# A nanobody against a Legionella PAS domain protein

The surface this nanobody covers, on a PAS domain-containing protein from Legionella pneumophila, has two parts. Short strands and loops offer hydrogen-bonding groups, with acidic side chains nearby. Beside them, a helix presents a phenylalanine and an isoleucine among polar residues. The binder's CDR1 and CDR3 loops meet the first part, while CDR2 lies along the helix.

Target sequence: MRDPEISLLDHLPGYIGWKDLNRHYVGANKALLELKGFRHVEELAGKTDEELSPWAIEENKLFQQQDFHVINGEKVATVHFNAKTSEVFLLEKCSLTDQNNQVTGLIYHYHIPARLKQVAVIKSL

Starting nanobody: QVQLVESGGGVVQPGRSLRLSCAASGFTVSSYLTGWYRQAPGKQRELVASILGDLGLTNYADSVKGRFTISRDNSKNTMYLQMNSLKPEDTAVYYCAKFKSSYRDPYDYWGQGTQVTVSS

Predicted complex (target, then binder):
Amino acid sequence: MRDPEISLLDHLPGYIGWKDLNRHYVGANKALLELKGFRHVEELAGKTDEELSPWAIEENKLFQQQDFHVINGEKVATVHFNAKTSEVFLLEKCSLTDQNNQVTGLIYHYHIPARLKQVAVIKSL
Amino acid sequence: QVQLVESGGGVVQPGRSLRLSCAASGFTVSSYLTGWYRQAPGKQRELVASILGDLGLTNYADSVKGRFTISRDNSKNTMYLQMNSLKPEDTAVYYCAKFKSSYRDPYDYWGQGTQVTVSS
């Protein structure tokens, strides 16, 4: 049985995952599990991106650098273009903190922003 | 069984160098966030330096930047702290640490510590 608060993340659009300070996965929303081909969080829990996708060498290096910055107090908000799908994605990463404001990990959200507004603005310029 | 053993501490004069070692067993140092903390008498334990992931990304406390270097030798599963230009303010017990993994290992582990004393 999933924690009720975790189940709420299944209602948000996009892919949500979170990791501890070692970059070991702690959880994911349903969309992210399905994207990775998993039915249950236990299939990803405790693993790193490098263990789940060892072939994605350059992406994993980028993720390590981003996660490192977030664990050290920065936020990540980047826009990605997928050339194969011609889609624009927003990746956001934030630190997770305990009741004493100590960083315990990070959470990320990978989603498509309101692209119709963005496309209309770009074309008008 | 997870175990961390520090060595290399001692008494030195200001301006000299020391190299601390942390021999780890029961886990792979490159798979975890690991690092060095120190505690002076009557003070809270504070981060000195940390190292993360396969790339070995490093972070340092402001008070030691440019003077201390964290490194590791993955073939020996050992982490190091090179301490140059030592100051009396660096006097403390130095601990190496491995931080908990929510799924793999729910506990933080600390070594027993090694004393570094910088005095005239």
């Amino acid at each position: 049985m999933r924690d009720p608060e975790i189940s709420l993340l299944d209602h948000l659009p996009g892919y949500i995952g979170w990791k501890d300070l070692n970059r070991h996965y702690v959880g994911a929303n349903k969309a992210l599990l399905e994207l990775k081909g998993f039915r249950h969080v236990e299939e990803l829990a405790g693993k790193t991106d490098e263990e789940l996708s060892p072939w994605a060498i350059e992406e994993n290096k980028l993720f390590q650098q981003q996660d490192f910055h977030v664990i050290n107090g920065e936020k990540v908000a980047t826009v990605h273009f997928n050339a194969k799908t011609s889609e624009v994605f927003l990746l956001e990463k934030c630190s997770l903190t305990d009741q004493n404001n100590q960083v315990t990990g990070l959470i990320y959200h990978y989603h498509i922003p309101a692209r119709l507004k963005q496309v209309a603005v770009i074309k008008s310029l | 069984q997870v175990q961390l053993v520090e060595s290399g501490g001692g008494v030195v004069q200001p301006g000299r160098s020391l190299r601390l070692s942390c021999a780890a067993s029961g886990f792979t140092v490159s798979s975890y966030l690991t690092g060095w903390y120190r505690q002076a008498p009557g003070k809270q334990r504070e981060l000195v330096a940390s190292i993360l992931g396969d790339l070995g990304l490093t972070n340092y406390a402001d008070s030691v930047k440019g003077r201390f270097t964290i490194s590791r030798d993955n073939s020996k599963n050992t982490m190091y702290l090179q301490m140059n230009s030592l100051k009396p303010e660096d006097t403390a017990v130095y601990y190496c640490a491995k931080f908990k993994s929510s799924y793999r290992d729910p506990y933080d582990y600390w070594g027993q510590g090694t004393q570094v004393t910088v005095s005239s």

All structures and binding outcomes here are computed, not measured. Residues are numbered sequentially along each chain, without an antibody numbering scheme. Edits are always in the binder, and each mutant is compared with the parent sequence, the best design so far.

## The strand edge and the helix face

Binder Tyr32 rests against target Asn22 and His24, Asp54 makes a backbone hydrogen bond to target Gln64, and Asn59 meets target Phe68 and hydrogen-bonds to Asn72. With glutamate in place of Tyr32, asparagine in place of Asp54 and valine in place of Asn59, would binding get stronger?

Result: No, it is predicted to weaken sharply, and the binder cannot be placed reliably. Losing both a ring and a hydrogen-bonding amide may be responsible.

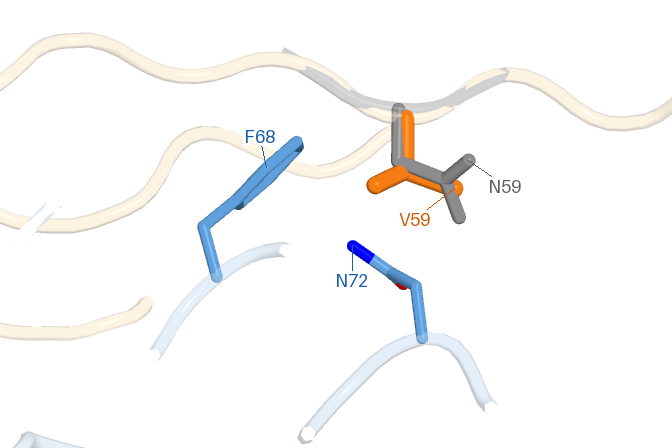
Valine in place of Asn59, overlaid on the parent's pose near target Phe68 and Asn72, with the old side chain gray, the new orange and the target blue. Throughout, dashed lines are the polar contacts of just the one model drawn; the text goes by what most predictions agree on, which may be fewer bonds.

Binder Leu33 touches target Leu21 and Asn22, while Leu57 lies across target Gln64, Gln65 and Phe68. Would a mutant with alanine in place of Leu33, glycine in place of Asp54 and methionine in place of Leu57 outcompete the parent sequence?

Result: No, it is expected to lose badly. No convincing complex emerges, perhaps because alanine removes packing surface and glycine loosens CDR2.

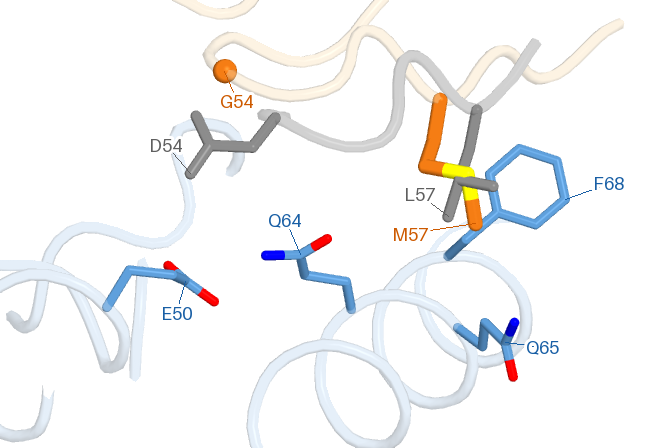
Methionine in place of Leu57 and glycine in place of Asp54, near target Glu50, Gln64 and Phe68.

Binder Ser101 hydrogen-bonds to target Asp20 and His24. Should we expect valine in place of Ser101, with valine in place of Leu57 against the helix, to leave binding intact or change it?

Result: Predicted binding changes greatly for the worse, with no dependable pose. Valine lacks serine's hydroxyl and leucine's reach, and either loss could matter.

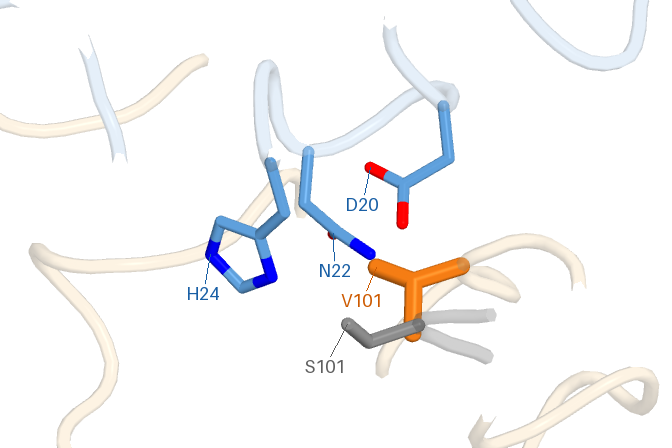
Valine in place of Ser101, overlaid on the parent's pose near target Asp20, Asn22 and His24.

If the binder carried histidine in place of Leu33 and threonine in place of Leu57, changing its contacts with target Leu21 and Phe68, would it bind more strongly?

Result: No, modelled binding is far weaker and the pose uncertain. More polar side chains probably suit these greasy partners poorly.

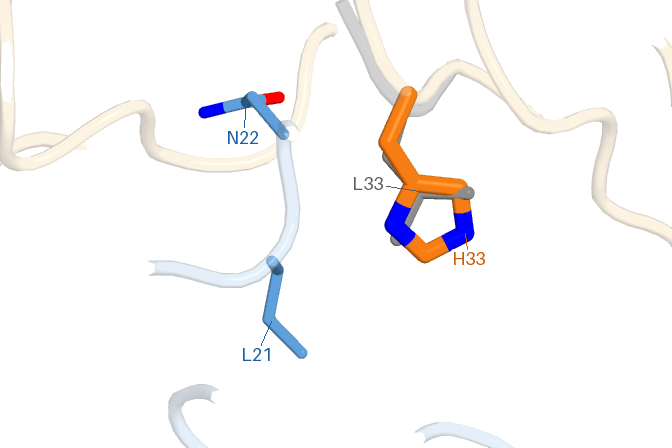
Histidine in place of Leu33, overlaid on the parent's pose near target Leu21 and Asn22.

Binder Val29 has no steady target contact, Ser31 makes a backbone hydrogen bond to target His24, and Leu52 touches target Asn22, Arg23 and Phe68. Would isoleucine in place of Val29, aspartate in place of Ser31 and phenylalanine in place of Leu52 beat the parent sequence?

Result: Yes, the prediction favors this mutant, and all three edits carry forward. Phe52 spans target Arg23, Gln64, Asp67, Phe68 and Ile71. Ile29 still has no steady partner and Asp31 keeps the backbone bond, so the ring's broader packing is the likeliest cause, though it is not tested alone. The gain comes despite binder Asp54 now lying near the like-charged target Glu50.

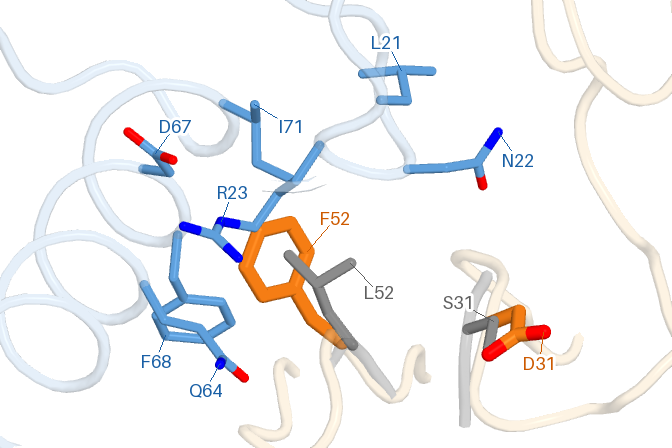
Phenylalanine in place of Leu52 and aspartate in place of Ser31, with target Arg23, Asp67, Phe68 and Ile71.

## The helix and the neighboring loops

Binder Leu55 leans on target Lys61 and Gln64, and Leu57 on target Gln64, Gln65 and Phe68. Would phenylalanine in place of Leu55 and methionine in place of Leu57 preserve binding or alter it?

Result: They alter it for the worse in the model. Phe55 keeps the old contacts, but Met57 loses target Gln64. Binder Phe52 also loses target Asp67, and binder Asp54 a hydrogen bond to target Gln64, suggesting that CDR2 sits less snugly.

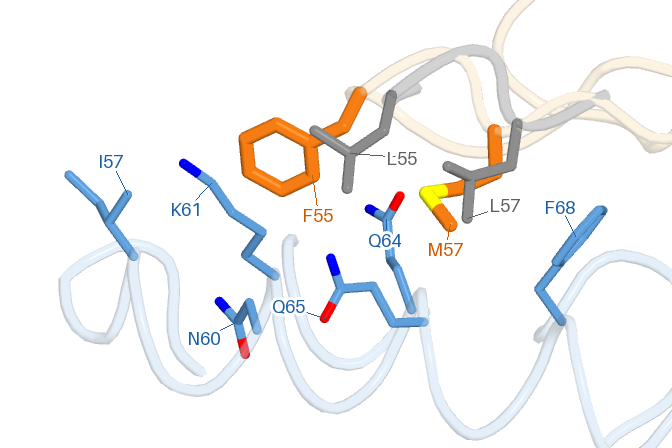
Phenylalanine in place of Leu55 and methionine in place of Leu57, near target Lys61, Gln64 and Phe68.

Binder Leu33 contacts target Leu21, Phe99 makes a backbone hydrogen bond to target Asn22, and Tyr103 covers target Val26, Ala45 and Gly46. Would methionine in place of Leu33, asparagine in place of Phe99 and histidine in place of Tyr103 strengthen binding?

Result: Yes, predicted binding is stronger, and this becomes the parent sequence. Met33 keeps its partners and reaches target Ile71, while binder Arg104 gains packing against target Gly46. Asn99 only grazes the target, and His103 keeps target Val26 and Ala45. Methionine's flexible reach may help, but the edits cannot be separated.

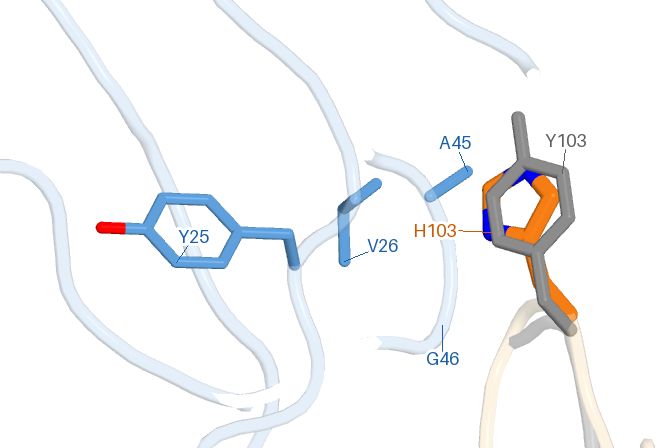
Histidine in place of Tyr103, near target Val26, Ala45 and Gly46.

Binder Asp54 hydrogen-bonds to target Gln64, which Leu57 also touches. Would a mutant with histidine in place of Asp54 and isoleucine in place of Leu57 outcompete the parent sequence?

Result: No, it is predicted to lose heavily, without a settled pose. Any relief of repulsion from target Glu50 seems outweighed by a poorer fit along the helix.

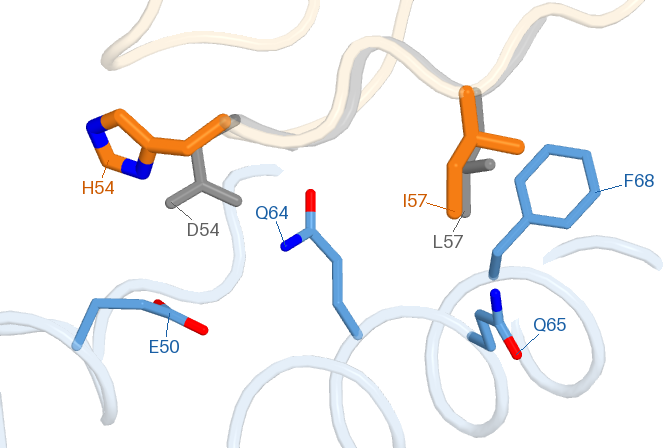
Isoleucine in place of Leu57 and histidine in place of Asp54, near target Glu50, Gln64 and Phe68.

## Around target Asn22 and His24

Binder Tyr32 and Ser101 both contact target His24, while Met33 bridges target Leu21 and Ile71. Should threonine in place of Tyr32, isoleucine in place of Met33 and glutamine in place of Ser101 leave binding intact or change it?

Result: Computed binding becomes much worse. With no trustworthy pose, contacts cannot tell us which edit is responsible.

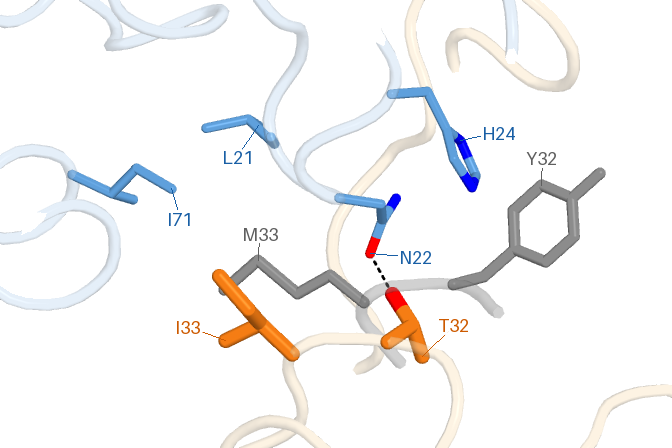
Isoleucine in place of Met33 and threonine in place of Tyr32, near target Leu21, Asn22, His24 and Ile71.

Binder Tyr32 covers target Asn22 and His24, whereas Thr58 just brushes target Phe68. With aspartate in place of Tyr32 and alanine in place of Thr58, would binding get stronger?

Result: No, it is expected to weaken greatly, and the binder's placement is unclear. Since Thr58 touches so little, the missing ring is the likelier cause.

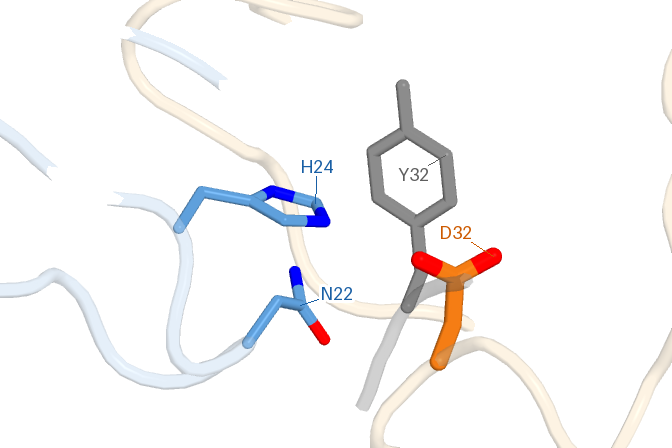
Aspartate in place of Tyr32, near target Asn22 and His24.

Binder Asp31 bonds through the backbone to target His24, and Leu57 and Thr58 border target Phe68. Would serine in place of Asp31, arginine in place of Leu57 and leucine in place of Thr58 beat the parent sequence?

Result: No, the mutant is predicted to fall far behind, with no reliable pose. Serine is tolerated at 31 in the starting design, so suspicion falls on CDR2, especially the charge replacing a packed leucine.

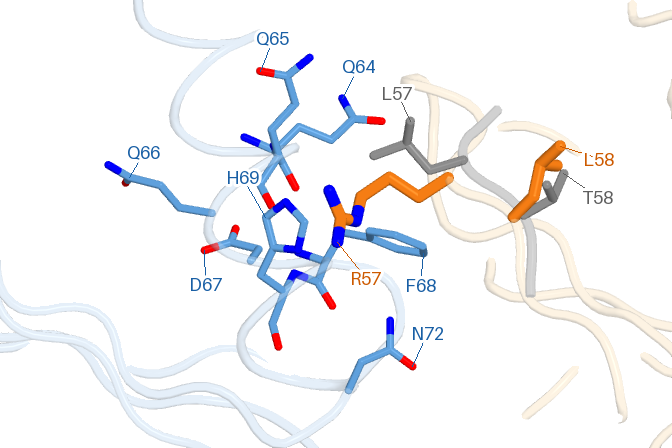
Arginine in place of Leu57 and leucine in place of Thr58, overlaid on the parent's pose near target Gln64, Gln65 and Phe68.

## The CDR2 and CDR3 contacts

Binder Arg104 contacts target His24 and Gly46 and forms a salt bridge with Glu51. Binder Asp54 and Thr58 meet target Gln64 and Phe68, respectively. Would tyrosine in place of Asp54, leucine in place of Thr58 and asparagine in place of Arg104 preserve binding or change it?

Result: Modelled binding changes for the worse. Asn104 has no steady partner, Tyr54 keeps only the backbone bond, and Leu58 remains peripheral. The lost polar contacts plausibly explain the decline.

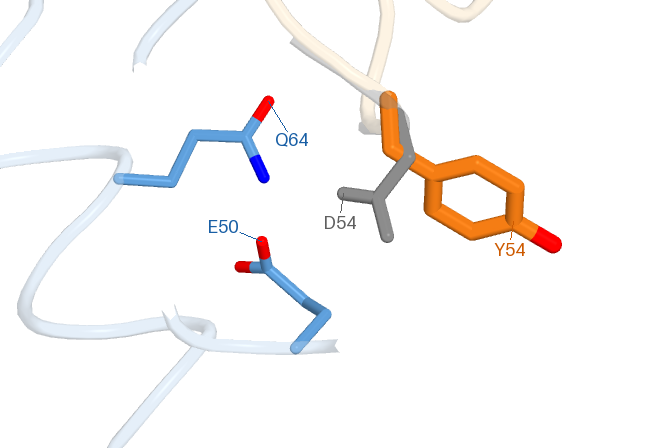
Tyrosine in place of Asp54, near target Glu50 and Gln64.

Binder Leu55 rests on target Lys61 and Gln64, and His103 on target Val26 and Ala45. Would isoleucine in place of Leu55 and asparagine in place of His103 tighten binding?

Result: No, predicted binding is far weaker. Ile55 loses target Lys61 and Asn103 loses target Val26, suggesting that side-chain shape and reach matter at these edges.

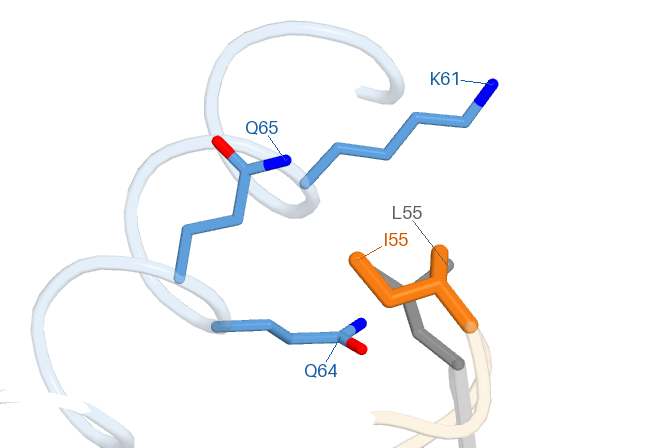
Isoleucine in place of Leu55, near target Lys61, Gln64 and Gln65.

Binder Tyr32 sits on target Asn22 and His24, while Phe52 and Leu55 line the helix. Would a mutant with phenylalanine in place of Tyr32, tyrosine in place of Phe52 and phenylalanine in place of Leu55 outcompete the parent sequence?

Result: No, it is expected to lose by a wide margin. Phe32 keeps its contacts, but Phe55 loses its backbone bond. Tyr52 hydrogen-bonds to the backbone of target Asn22 and gives up target Gln64, Asp67 and Ile71, so its hydroxyl may draw the ring away from the helix.

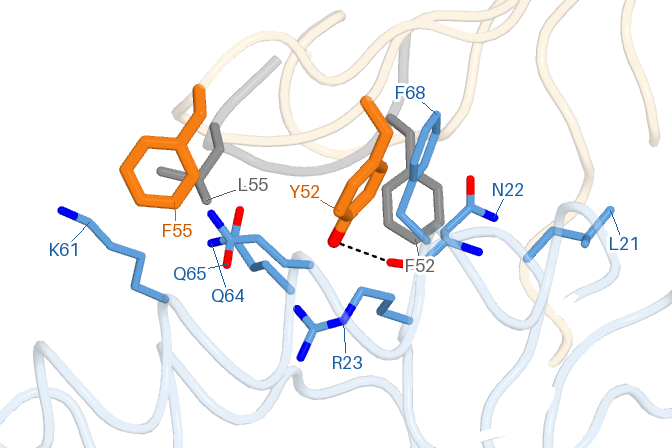
Tyrosine in place of Phe52 and phenylalanine in place of Leu55, near target Asn22, Lys61, Gln64 and Phe68.

Binder Leu55 contacts target Lys61 and Gln64, and Asn59 hydrogen-bonds to target Asn72. Should we expect asparagine in place of Leu55 and tyrosine in place of Asn59 to leave binding intact or change it?

Result: Predicted binding deteriorates severely, leaving the pose in doubt. Asparagine offers less nonpolar surface than leucine, and tyrosine may be too bulky to preserve the hydrogen bond.

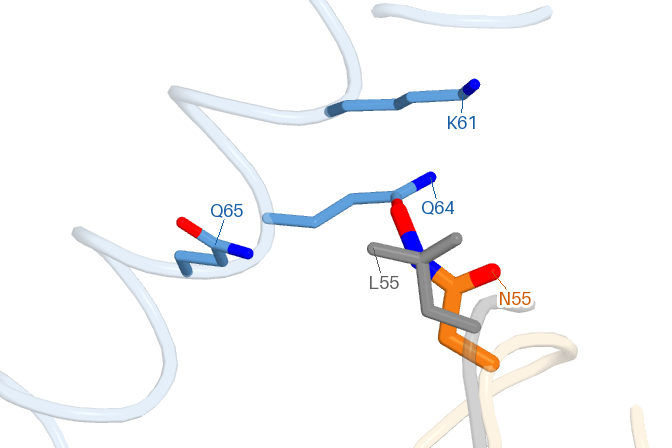
Asparagine in place of Leu55, near target Lys61, Gln64 and Gln65.

## From target Arg23 to Glu51

Binder Phe52 lies against target Arg23 and the helix, Ser101 bonds to target Asp20 and His24, and Arg104 pairs with target Glu51. With arginine in place of Phe52, glutamine in place of Ser101 and alanine in place of Arg104, would binding get stronger?

Result: No, computed binding drops steeply, and no credible pose emerges. Putting a positive charge beside target Arg23 and removing a salt bridge could both hurt.

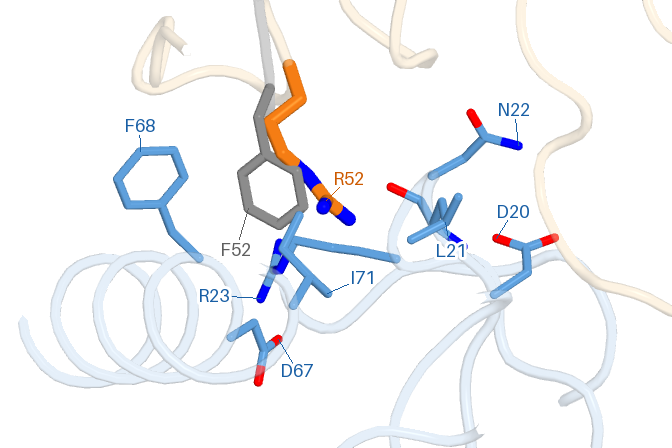
Arginine in place of Phe52, overlaid on the parent's pose near target Arg23, Asp67, Phe68 and Ile71.

Binder Asp31 makes a backbone bond to target His24, and Thr58 skims target Phe68. Would arginine in place of Asp31 and serine in place of Thr58 beat the parent sequence?

Result: Yes, the mutant is predicted to win, and both edits are kept. Arg31 retains the backbone bond and adds packing and a hydrogen bond with target His24, a bond to the Gly46 backbone and a salt bridge with Glu51. Binder Arg104 cedes its contacts with target His24 and Gly46, while binder Ser102 gains a bond to target Asp20. Ser58 stays marginal, so the likely driver is the positive charge reaching an acidic partner.

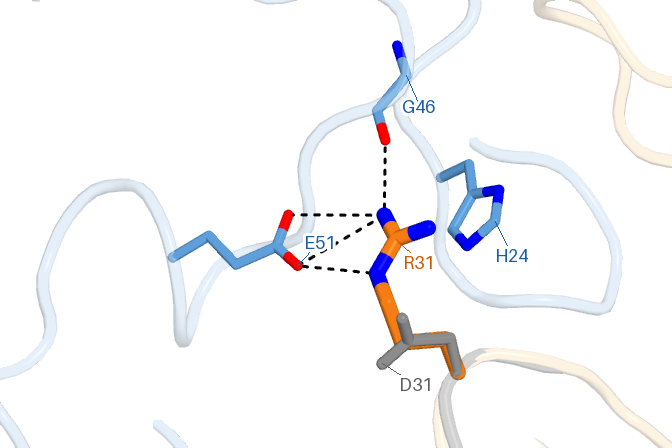
Arginine in place of Asp31, near target His24, Gly46 and Glu51.

Binder Arg31 holds that network, Ser58 grazes target Phe68, and Ser101 bonds to target His24. Would asparagine in place of Arg31, with glycine in place of both Ser58 and Ser101, preserve binding or change it?

Result: Modelled binding gets much worse. Asn31 keeps only the backbone bond, and both glycines hardly reach the target. Binder Leu57 loses target Gln64, and binder Ser102 its added bond. The thinner network around target His24 probably contributes.

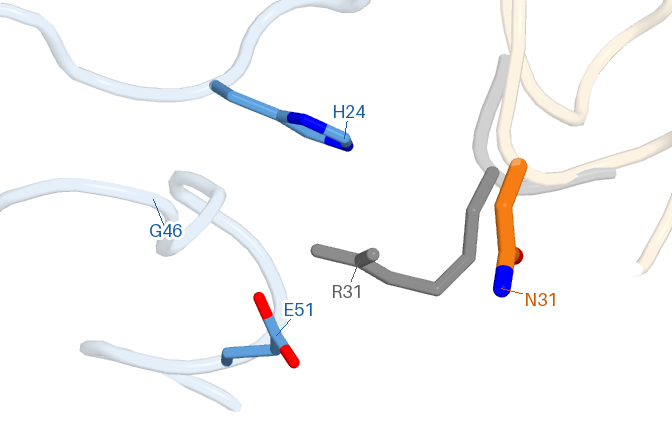
Asparagine in place of Arg31, near target His24, Gly46 and Glu51.

## The whole interface

The best design, predicted to bind far better than the start and with a confidently modelled interface, carries Ile29, Arg31, Met33, Phe52, Ser58, Asn99 and His103.

Final nanobody: QVQLVESGGGVVQPGRSLRLSCAASGFTISRYMTGWYRQAPGKQRELVASIFGDLGLSNYADSVKGRFTISRDNSKNTMYLQMNSLKPEDTAVYYCAKNKSSHRDPYDYWGQGTQVTVSS

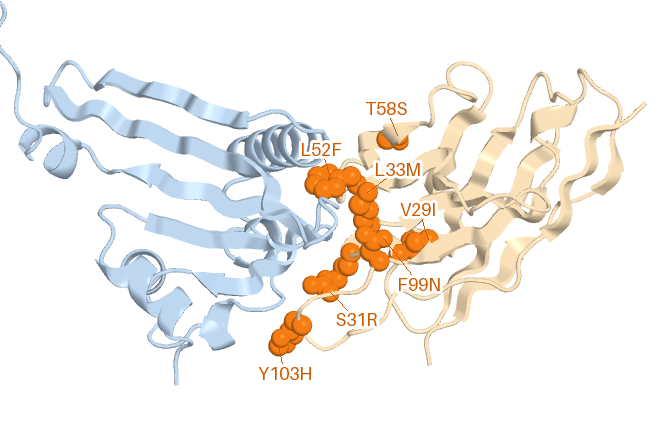
The final complex, with the target pale blue, the binder pale orange and side chains that differ from the start as orange spheres.

Along the helix, the predictions favor closely fitted nonpolar side chains: binder Phe52 against target Phe68 and Ile71, and leucines at 55 and 57 around target Gln64. Binder Asp54 and Asn59 add hydrogen bonds to target Gln64 and Asn72.

Across the strands and loops, they favor a long, positive side chain at 31 reaching target Glu51, tyrosine at 32 and a small hydroxyl at 101 beside target His24, methionine at 33 against target Leu21, and a ring at 103 over target Ala45. The edits at 29, 58 and 99 may simply be passengers.

Because edits always come in groups, individual costs remain inferences. Still, the predictions argue against removing the ring at 32, adding polarity at 52, replacing Ser101 or exchanging the leucines at 55 and 57, even for close relatives.